# Substitutions in an antibody Fv against ErpA

The target is the iron-sulfur cluster insertion protein ErpA from Syntrophus.

Target sequence: MMILDVTEKADAAIRQFLENRTGSSTIRILRQNALGPGLAMVIDEPGEKDLTVTVRNIVFAINRDLLNKARPIRIDFVEYGGRKGFLLTSSLPTGGCG

Starting Fv, numbered sequentially along each chain: VH: QVQLQESGPGLVKPSETLSLTCTVSGFSISSGDWHWVRQAPGKGLEWLGVIRKNGKTKYNTPFTSRLTISVDTSKNQFSLKLSSVTAADTAVYYCARSGASGTLHWGQGTLVTVSS VL: EIVLTQSPDFQSVTPKEKVTITCRASQSIIYNLHWYQQKPDQSPKLLIKHAFVLQSGIPSRFSGSGSGTDFTLTINSLEAEDAATYYCQQSFSGQVTFGQGTKLEIK

In silico complex, binder last:
């Protein structure tokens, strides 16, 4: 069941970004590079082979094959050096850059 | 394969209403979000507004008092009316479609000149 | 309102060189930043969606990177046909915003 873990900070930050939109918005999780560990969140419609997961009434979509390789995925919102941003971590192999 | 074609008069007199129509082919107008964007000669792109598939509109702030975007489902068209035009409204006007990502798929554009 | 500021406004570049164009958003938009190319007398053409997704039919010399507030479009080896004006566009919220554009000329 815990295939996607969205922290309270990340949920709040995502809700702030969605606040001014009309209608429902899906957060789609994409792989930045075909073989790398980087994941990105975008606002888009689910792809044909996506699985959708609802966390605290926010709909997330991710390609089923990617999810199987990357699960569990954690989405956090963090501060570092005075900057704030999302941090996505997963079971995908890391090369030590992040 | 969605195709968008702007139509309307190329010349409009100051103080009159600029009226344009966008004809949509290859896609049902009731299933998309439809935008107007303009570009004054030699200048950048300026978003005017959108009409959503649910019928709601959103207009760029400087245009809220002068701009109307509407849909005619039976003709598969949407339109722009911009009232009280001046020379500053001279531009190429584009219609466009967007999906959930918000990226735009553009028509060819039509030049509208505001001149006496 | 989310403001997009591009840099530079204008760049004259020698063929085969690497070109970078930046776009800065006034607040975080995550990856919801898109890049367009516009040649004279043409409609804008989508190059890159979601900061990094290269669109079908676009040459691989084009790439995009960045997230949050700072974004970059890169042309790794400039071709003469790449002379155009480039715009960033945000898709966040109910409004659309464009950067002011970057005009790219060939020396």
């Amino acid at each position: 069941m815990m295939i996607l873990d969205v922290t309270e900070k990340a949920d709040a930050a995502i809700r702030q970004f969605l606040e001014n939109r009309t209608g429902s918005s899906t957060i789609r999780i994409l792989r930045q590079n075909a073989l790398g560990p980087g994941l990105a969140m975008v606002i888009d419609e689910p792809g044909e082979k996506d699985l959708t997961v609802t966390v605290r009434n926010i709909v997330f979509a991710i390609n089923r094959d990617l999810l199987n390789k990357a699960r569990p995925i954690r989405i956090d919102f963090v501060e570092y050096g005075g900057r704030k941003g999302f941090l996505l971590t997963s079971s995908l192999p890391t090369g030590g850059c992040g | 394969q969605v195709q968008l074609q702007e139509s309307g008069p190329g010349l409009v007199k100051p103080s009159e209403t600029l009226s344009l129509t966008c004809t949509v082919s290859g896609f049902s107008i009731s299933s998309g979000d439809w935008h107007w964007v303009r570009q004054a000669p030699g200048k950048g792109l300026e978003w005017l507004g959108v009409i959503r598939k649910n019928g709601k509109t959103k207009y760029n702030t400087p245009f809220t008092s002068r701009l109307t975007i509407s849909v005619d489902t039976s003709k598969n068209q949407f339109s722009l009316k911009l009232s009280s035009v001046t020379a500053a409204d001279t531009a190429v006007y584009y219609c466009a479609r967007s999906g959930a990502s918000g990226t735009l798929h553009w028509g060819q554009g039509t030049l509208v000149t505001v001149s006496s | 309102e989310i403001v997009l500021t591009q840099s530079p406004d204008f760049q004259s570049v020698t063929p085969k060189e690497k070109v970078t164009i930046t776009c800065r958003a006034s607040q975080s938009i995550i990856y919801n930043l898109h890049w367009y190319q516009q040649k004279p007398d043409q409609s804008p053409k989508l190059l890159i969606k979601h900061a990094f997704v290269l669109q079908s039919g676009i040459p691989s010399r084009f790439s995009g990177s960045g997230s949050g507030t700072d974004f970059t479009l890169t042309i790794n080896s400039l071709e003469a046909e790449d002379a155009a004006t480039y715009y960033c566009q945000q898709s966040f919220s109910g409004q659309v915003t464009f950067g002011q554009g970057t005009k790219l000329e060939i020396k």

The structures and binding effects described here, however plausible, are computed and have not been measured.

## Mutant 1

Q: What happens on changing heavy-chain Ser101 to Arg, in CDR-H3?

A: The mutant is predicted to bind far worse than the starting design, which remains the parent (the best design so far). Serine only grazes target Ile43 and Asp44, and with arginine the complex cannot be modelled reliably. A positive charge near aspartate looks attractive, but the long side chain may not fit.

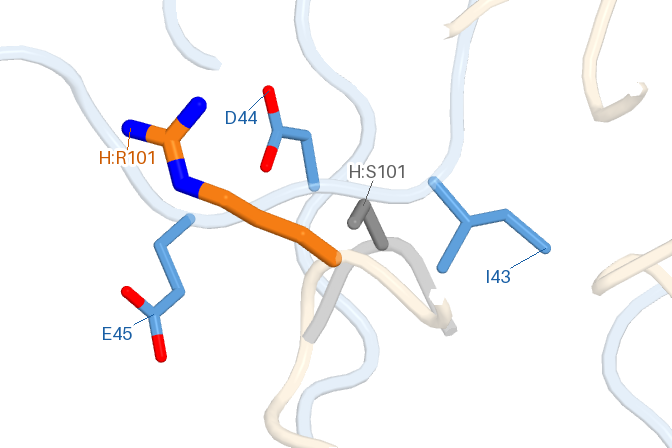
Heavy-chain Ser101 to Arg, with the old side chain gray, the new one orange, and target Ile43, Asp44 and Glu45 blue. These views use one predicted model apiece and draw its polar contacts as dashes; the text counts only contacts that most of the models share.

## Mutant 2

Q: How does heavy-chain Arg52 to Glu (CDR-H2) fare together with light-chain Ser28 to Ala and Tyr31 to Val (CDR-L1)?

A: This combination is predicted to bind worse, so the parent stays. Light-chain Tyr31 hydrogen-bonds to target Gln32 and packs against Gln32 and Ala40, whereas heavy-chain Arg52 only brushes target Thr22 and light-chain Ser28 makes no lasting contact. The mutant has no dependable placement. Valine lacks tyrosine's reach and hydroxyl, a plausible cause, although no substitution is tested alone.

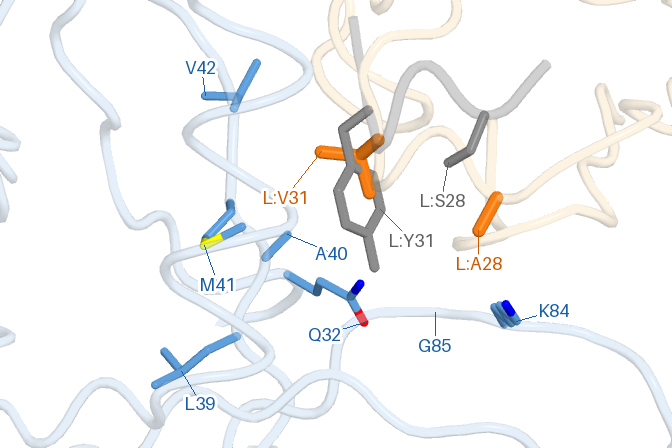
Light-chain Tyr31 to Val and Ser28 to Ala, with target residues including Gln32, Ala40 and Val42.

## Mutant 3

Q: What is the effect of heavy-chain Ser101 to Leu?

A: Predicted binding is far worse, and serine is kept. Its light touch on target Ile43 and Asp44 gives way to an uncertain binding arrangement. Since both charged arginine and nonpolar leucine do badly here, size is the likely problem.

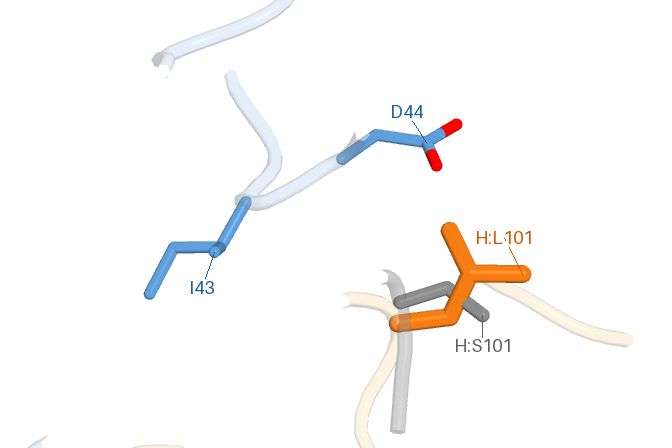
Heavy-chain Ser101 to Leu, beside target Ile43 and Asp44.

## Mutant 4

Q: What follows from light-chain His50 to Leu, in CDR-L2?

A: The mutant is predicted to bind about as well as the parent, and is not carried forward. Leucine keeps histidine's packing against target Val42 and Asp44 but loses its hydrogen bond to the Ile43 backbone. Elsewhere, light-chain Tyr31 gains packing against target Val42, while light-chain Ser91 loses a backbone hydrogen bond to target Arg21. The gain may offset the losses.

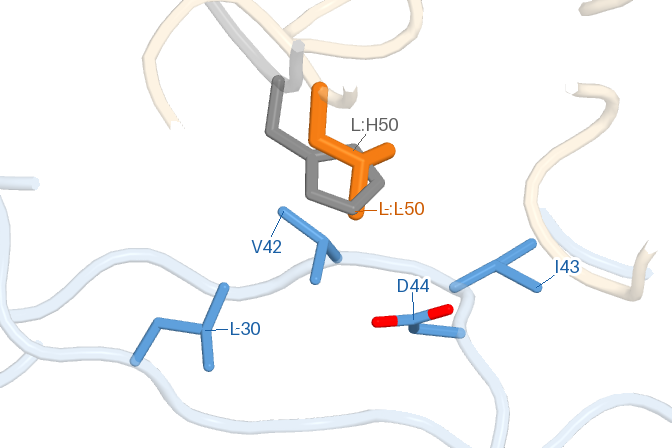
Light-chain His50 to Leu, with target Leu30, Val42, Ile43 and Asp44.

## Mutant 5

Q: How does heavy-chain Asn54 to Asp, in CDR-H2, compare with the parent?

A: Predicted binding is essentially unchanged, and asparagine stays. Neither side chain contacts the target consistently, so the added charge probably has little to act on.

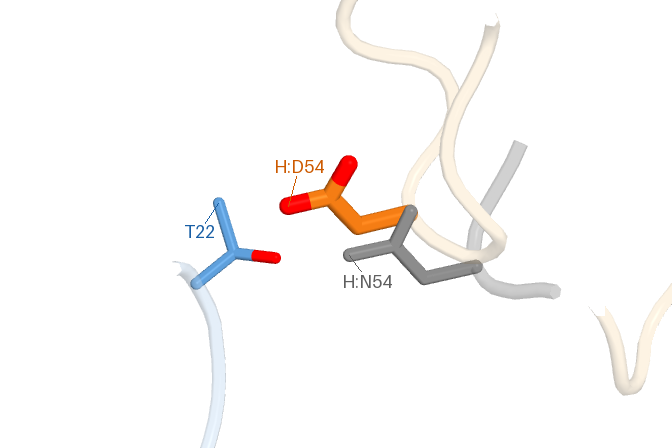
Heavy-chain Asn54 to Asp, with target Thr22.

## Mutant 6

Q: What comes of combining light-chain Ile30 to Trp (CDR-L1) with light-chain His50 to Phe and Phe52 to Leu (CDR-L2)?

A: The mutant is predicted to bind far worse and is dropped. In the parent, Ile30 rests against target Phe17 and Phe86, His50 engages target Val42 through Asp44, and Phe52 covers target Leu30, Gln32 and Ala40. No convincing complex emerges once all three change. Crowding by the larger rings or lost packing at the leucine could each contribute.

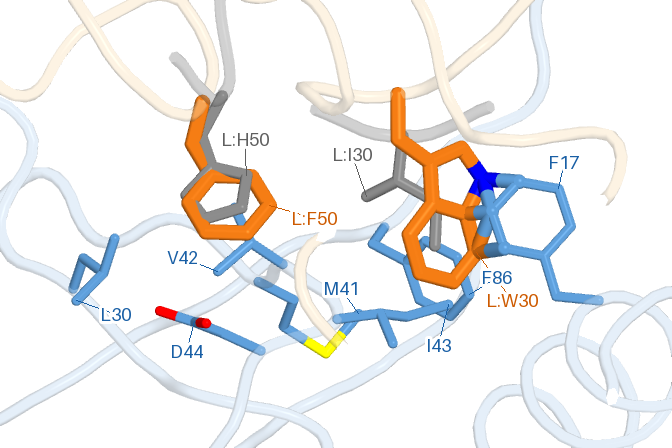
Light-chain His50 to Phe and Ile30 to Trp, with target residues including Phe17, Val42, Asp44 and Phe86.

## Mutant 7

Q: What happens with heavy-chain Ile29 to Val (CDR-H1), heavy-chain Lys53 to Arg (CDR-H2) and light-chain Gln55 to Met (CDR-L2)?

A: This mutant is predicted to bind better and becomes the parent. None of these positions holds a contact with the target before or after. Light-chain His50, however, trades packing against target Asp44 for a hydrogen bond to it. The effect may be indirect, but the contacts neither explain it clearly nor single out one substitution.

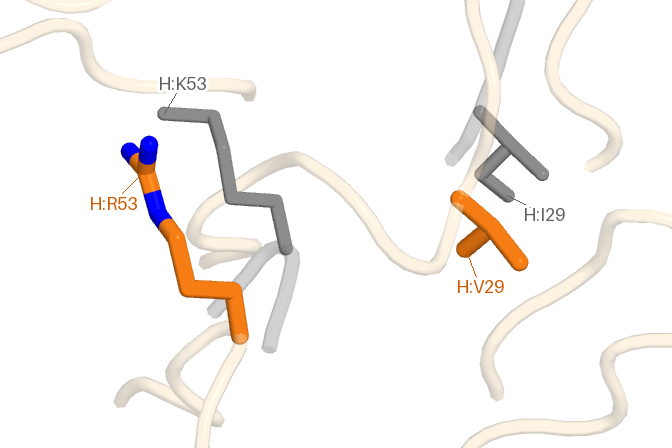
Heavy-chain Lys53 to Arg and Ile29 to Val, with no target residue near enough to draw.

## Mutant 8

Q: What does light-chain Ile30 to Phe do?

A: With phenylalanine the Fv is predicted to bind better, and the substitution is carried forward. In this parent, isoleucine packs only against target Phe86, on a strand, while phenylalanine also reaches Phe17, on a helix. Its longer, flat side chain seems to suit this aromatic patch.

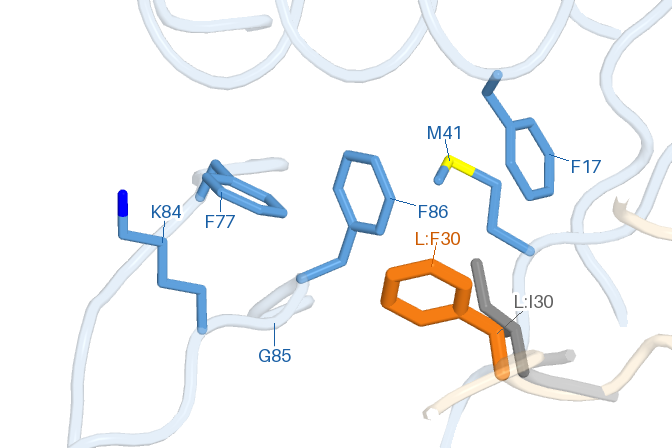
Light-chain Ile30 to Phe, with target residues including Phe17, Met41, Phe77 and Phe86.

## Mutant 9

Q: How does heavy-chain Lys56 to Asp (CDR-H2) fare alongside light-chain Ser93 to Asn and Gln95 to Leu (CDR-L3)?

A: No real change in binding is predicted, and the parent stays. Light-chain Ser93 loses a glancing contact with target Asn20, and none of the new residues engages the target steadily. Even a charge reversal appears tolerated outside the contact surface.

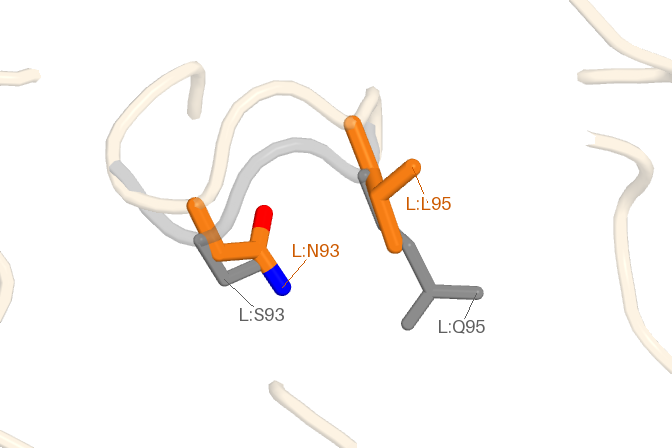
Light-chain Ser93 to Asn and Gln95 to Leu, with no target residue close enough to show.

## Mutant 10

Q: What results from heavy-chain Ala100 to Gln, in CDR-H3?

A: The mutant is predicted to bind much like the parent, so alanine stays. Both residues pack against target Asp44 and Glu45 and make a backbone hydrogen bond to Arg21. Glutamine adds one from its backbone to target Glu45 and another to the backbone of target Thr26. The cost of desolvating and ordering a flexible polar side chain may cancel these gains.

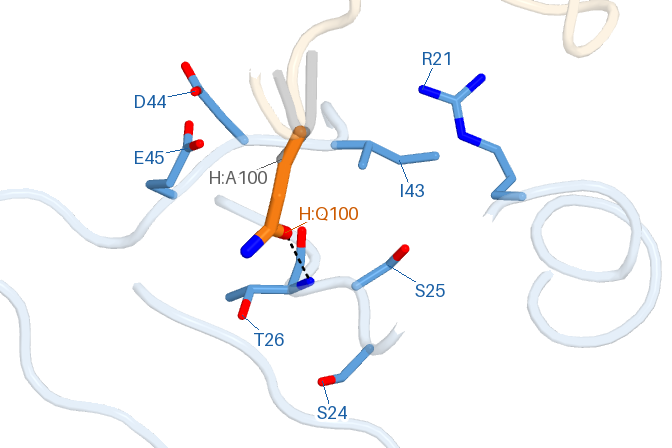
Heavy-chain Ala100 to Gln, with target residues including Arg21, Thr26, Asp44 and Glu45.

## Mutant 11

Q: What is the effect of heavy-chain Asn54 to Ala?

A: Predicted binding is about the same, and the parent is retained. Asparagine now lies against target Thr22. Alanine loses that contact, as does heavy-chain Arg52, suggesting that this target loop residue contributes little.

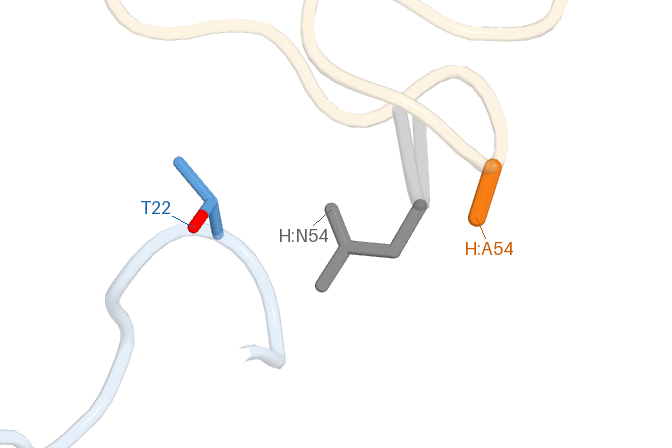
Heavy-chain Asn54 to Ala, with target Thr22.

## Mutant 12

Q: How does light-chain Phe52 to Leu fare alone?

A: It is predicted to bind far worse, so phenylalanine stays. The ring lies across target Leu30, Gln32 and Ala40, and with leucine the Fv cannot be placed reliably. Leucine is also hydrophobic, so the ring's breadth and shape probably matter. This loss could also account for Mutant 6, though the parent differs.

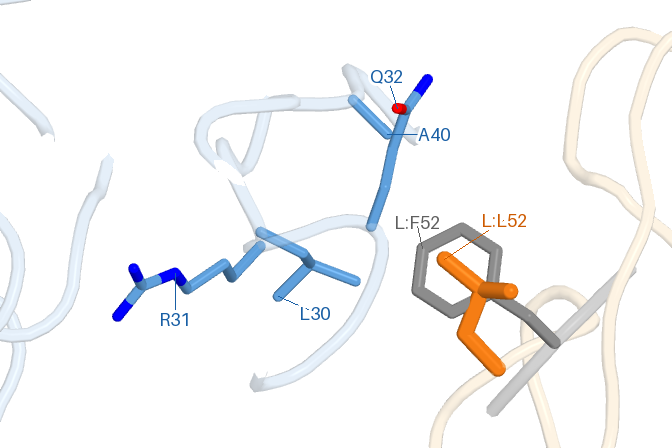
Light-chain Phe52 to Leu, with target Leu30, Arg31, Gln32 and Ala40.

## Mutant 13

Q: What comes of heavy-chain Gly99 to Met (CDR-H3), light-chain Ala51 to Gly (CDR-L2) and light-chain Ser91 to Ala (CDR-L3)?

A: The combination is predicted to bind better and becomes the parent. Heavy-chain position 99 shifts its faint contact from target Arg21 to Glu45. Light-chain position 91 still skims target Arg21, and light-chain position 51 still has no stable contact. Heavy-chain Ala100 even loses its backbone hydrogen bond to target Arg21. These contacts do not explain the gain, which belongs to the three substitutions as a set.

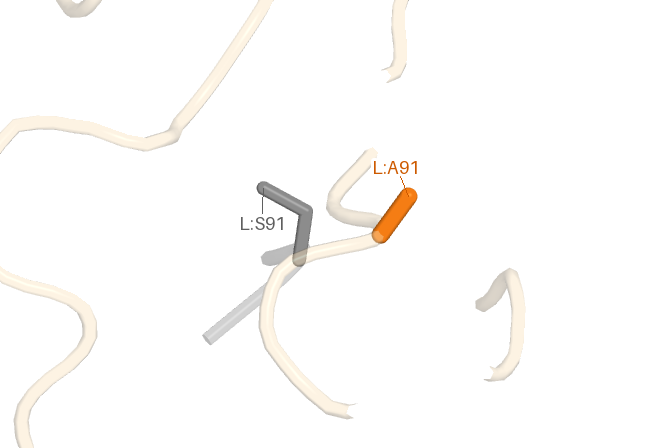
Light-chain Ser91 to Ala, with no target residue within drawing range.

## Mutant 14

Q: What follows from light-chain Phe30 to Gly?

A: The mutant is predicted to bind worse, and phenylalanine is kept. Glycine gives up the packing against target Phe86, probably the main cost. Light-chain His50 also loses packing against target Asp44, and light-chain Lys49 comes near the like-charged target Arg28. A new backbone hydrogen bond from heavy-chain Ala100 to target Glu45 apparently cannot compensate.

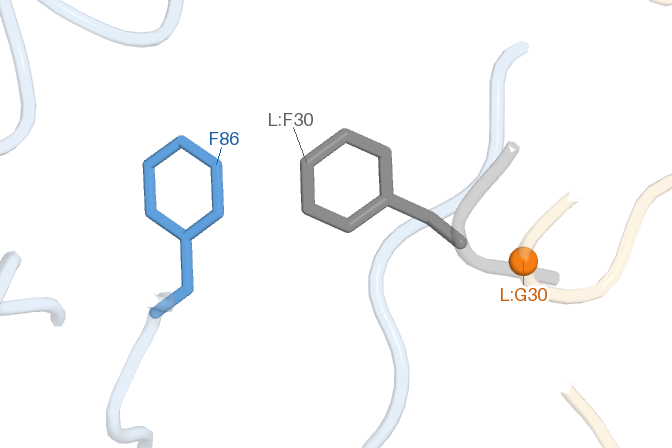
Light-chain Phe30 to Gly, with target Phe86.

## Mutant 15

Q: What does light-chain Ser93 to Arg do?

A: Predicted binding holds roughly level, and serine stays. Where serine grazes target Asn20, arginine hydrogen-bonds to the backbone of target Gln16. Such a bond may gain little over bonding to water.

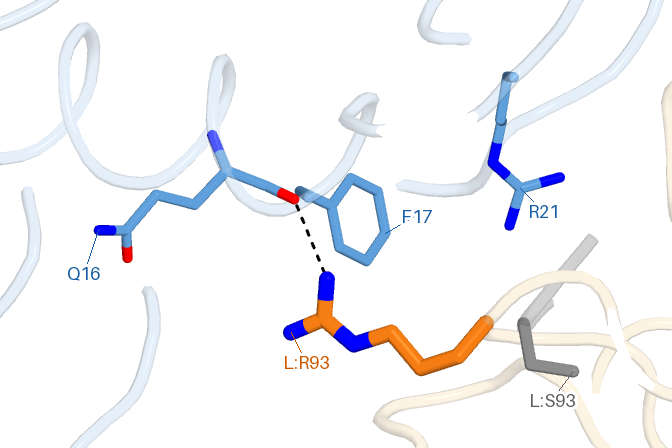
Light-chain Ser93 to Arg, with target Gln16, Phe17 and Arg21.

## The best design and what ErpA wants

Mutant 13 is the best overall and is predicted to bind far better than the start, although its modelled interface is only moderately certain. Its heavy chain carries Ile29 to Val, Lys53 to Arg and Gly99 to Met. Its light chain carries Ile30 to Phe, Ala51 to Gly, Gln55 to Met and Ser91 to Ala.

Final sequence: VH: QVQLQESGPGLVKPSETLSLTCTVSGFSVSSGDWHWVRQAPGKGLEWLGVIRRNGKTKYNTPFTSRLTISVDTSKNQFSLKLSSVTAADTAVYYCARSMASGTLHWGQGTLVTVSS VL: EIVLTQSPDFQSVTPKEKVTITCRASQSIFYNLHWYQQKPDQSPKLLIKHGFVLMSGIPSRFSGSGSGTDFTLTINSLEAEDAATYYCQQAFSGQVTFGQGTKLEIK

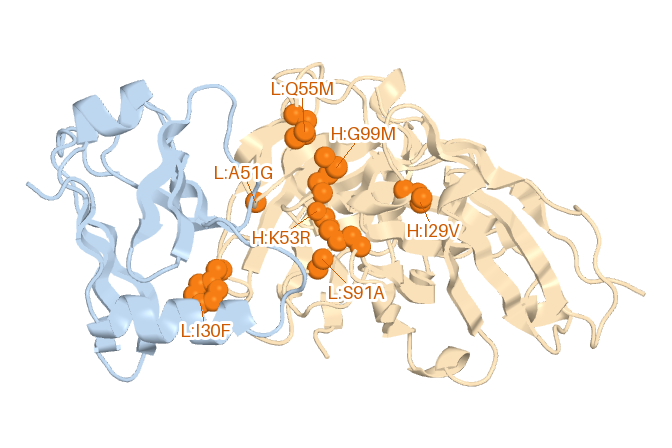
The final complex, with the target pale blue, the Fv pale orange and side chains that differ from the start as orange spheres.

The predictions favor an interface built on light-chain aromatic rings. The evidence is clearest for Phe52, against target Leu30, Gln32 and Ala40, and for Phe30, against target Phe86. Light-chain Tyr31 adds packing and a hydrogen bond to target Gln32, but is changed only in combination. Light-chain Phe92 meets target Phe17, and light-chain framework Lys49 forms a salt bridge with target Asp44, though neither is varied.

Along target Val42 to Glu45, light-chain position 50 accepts histidine or leucine, and heavy-chain position 100 accepts alanine or glutamine. Extra hydrogen bonds from heavy-chain position 100 or light-chain position 93 bring no clear predicted benefit. The predictions favor keeping a small serine at heavy-chain position 101, avoiding bulky side chains there, and avoiding the loss of the rings at light-chain positions 30 and 52.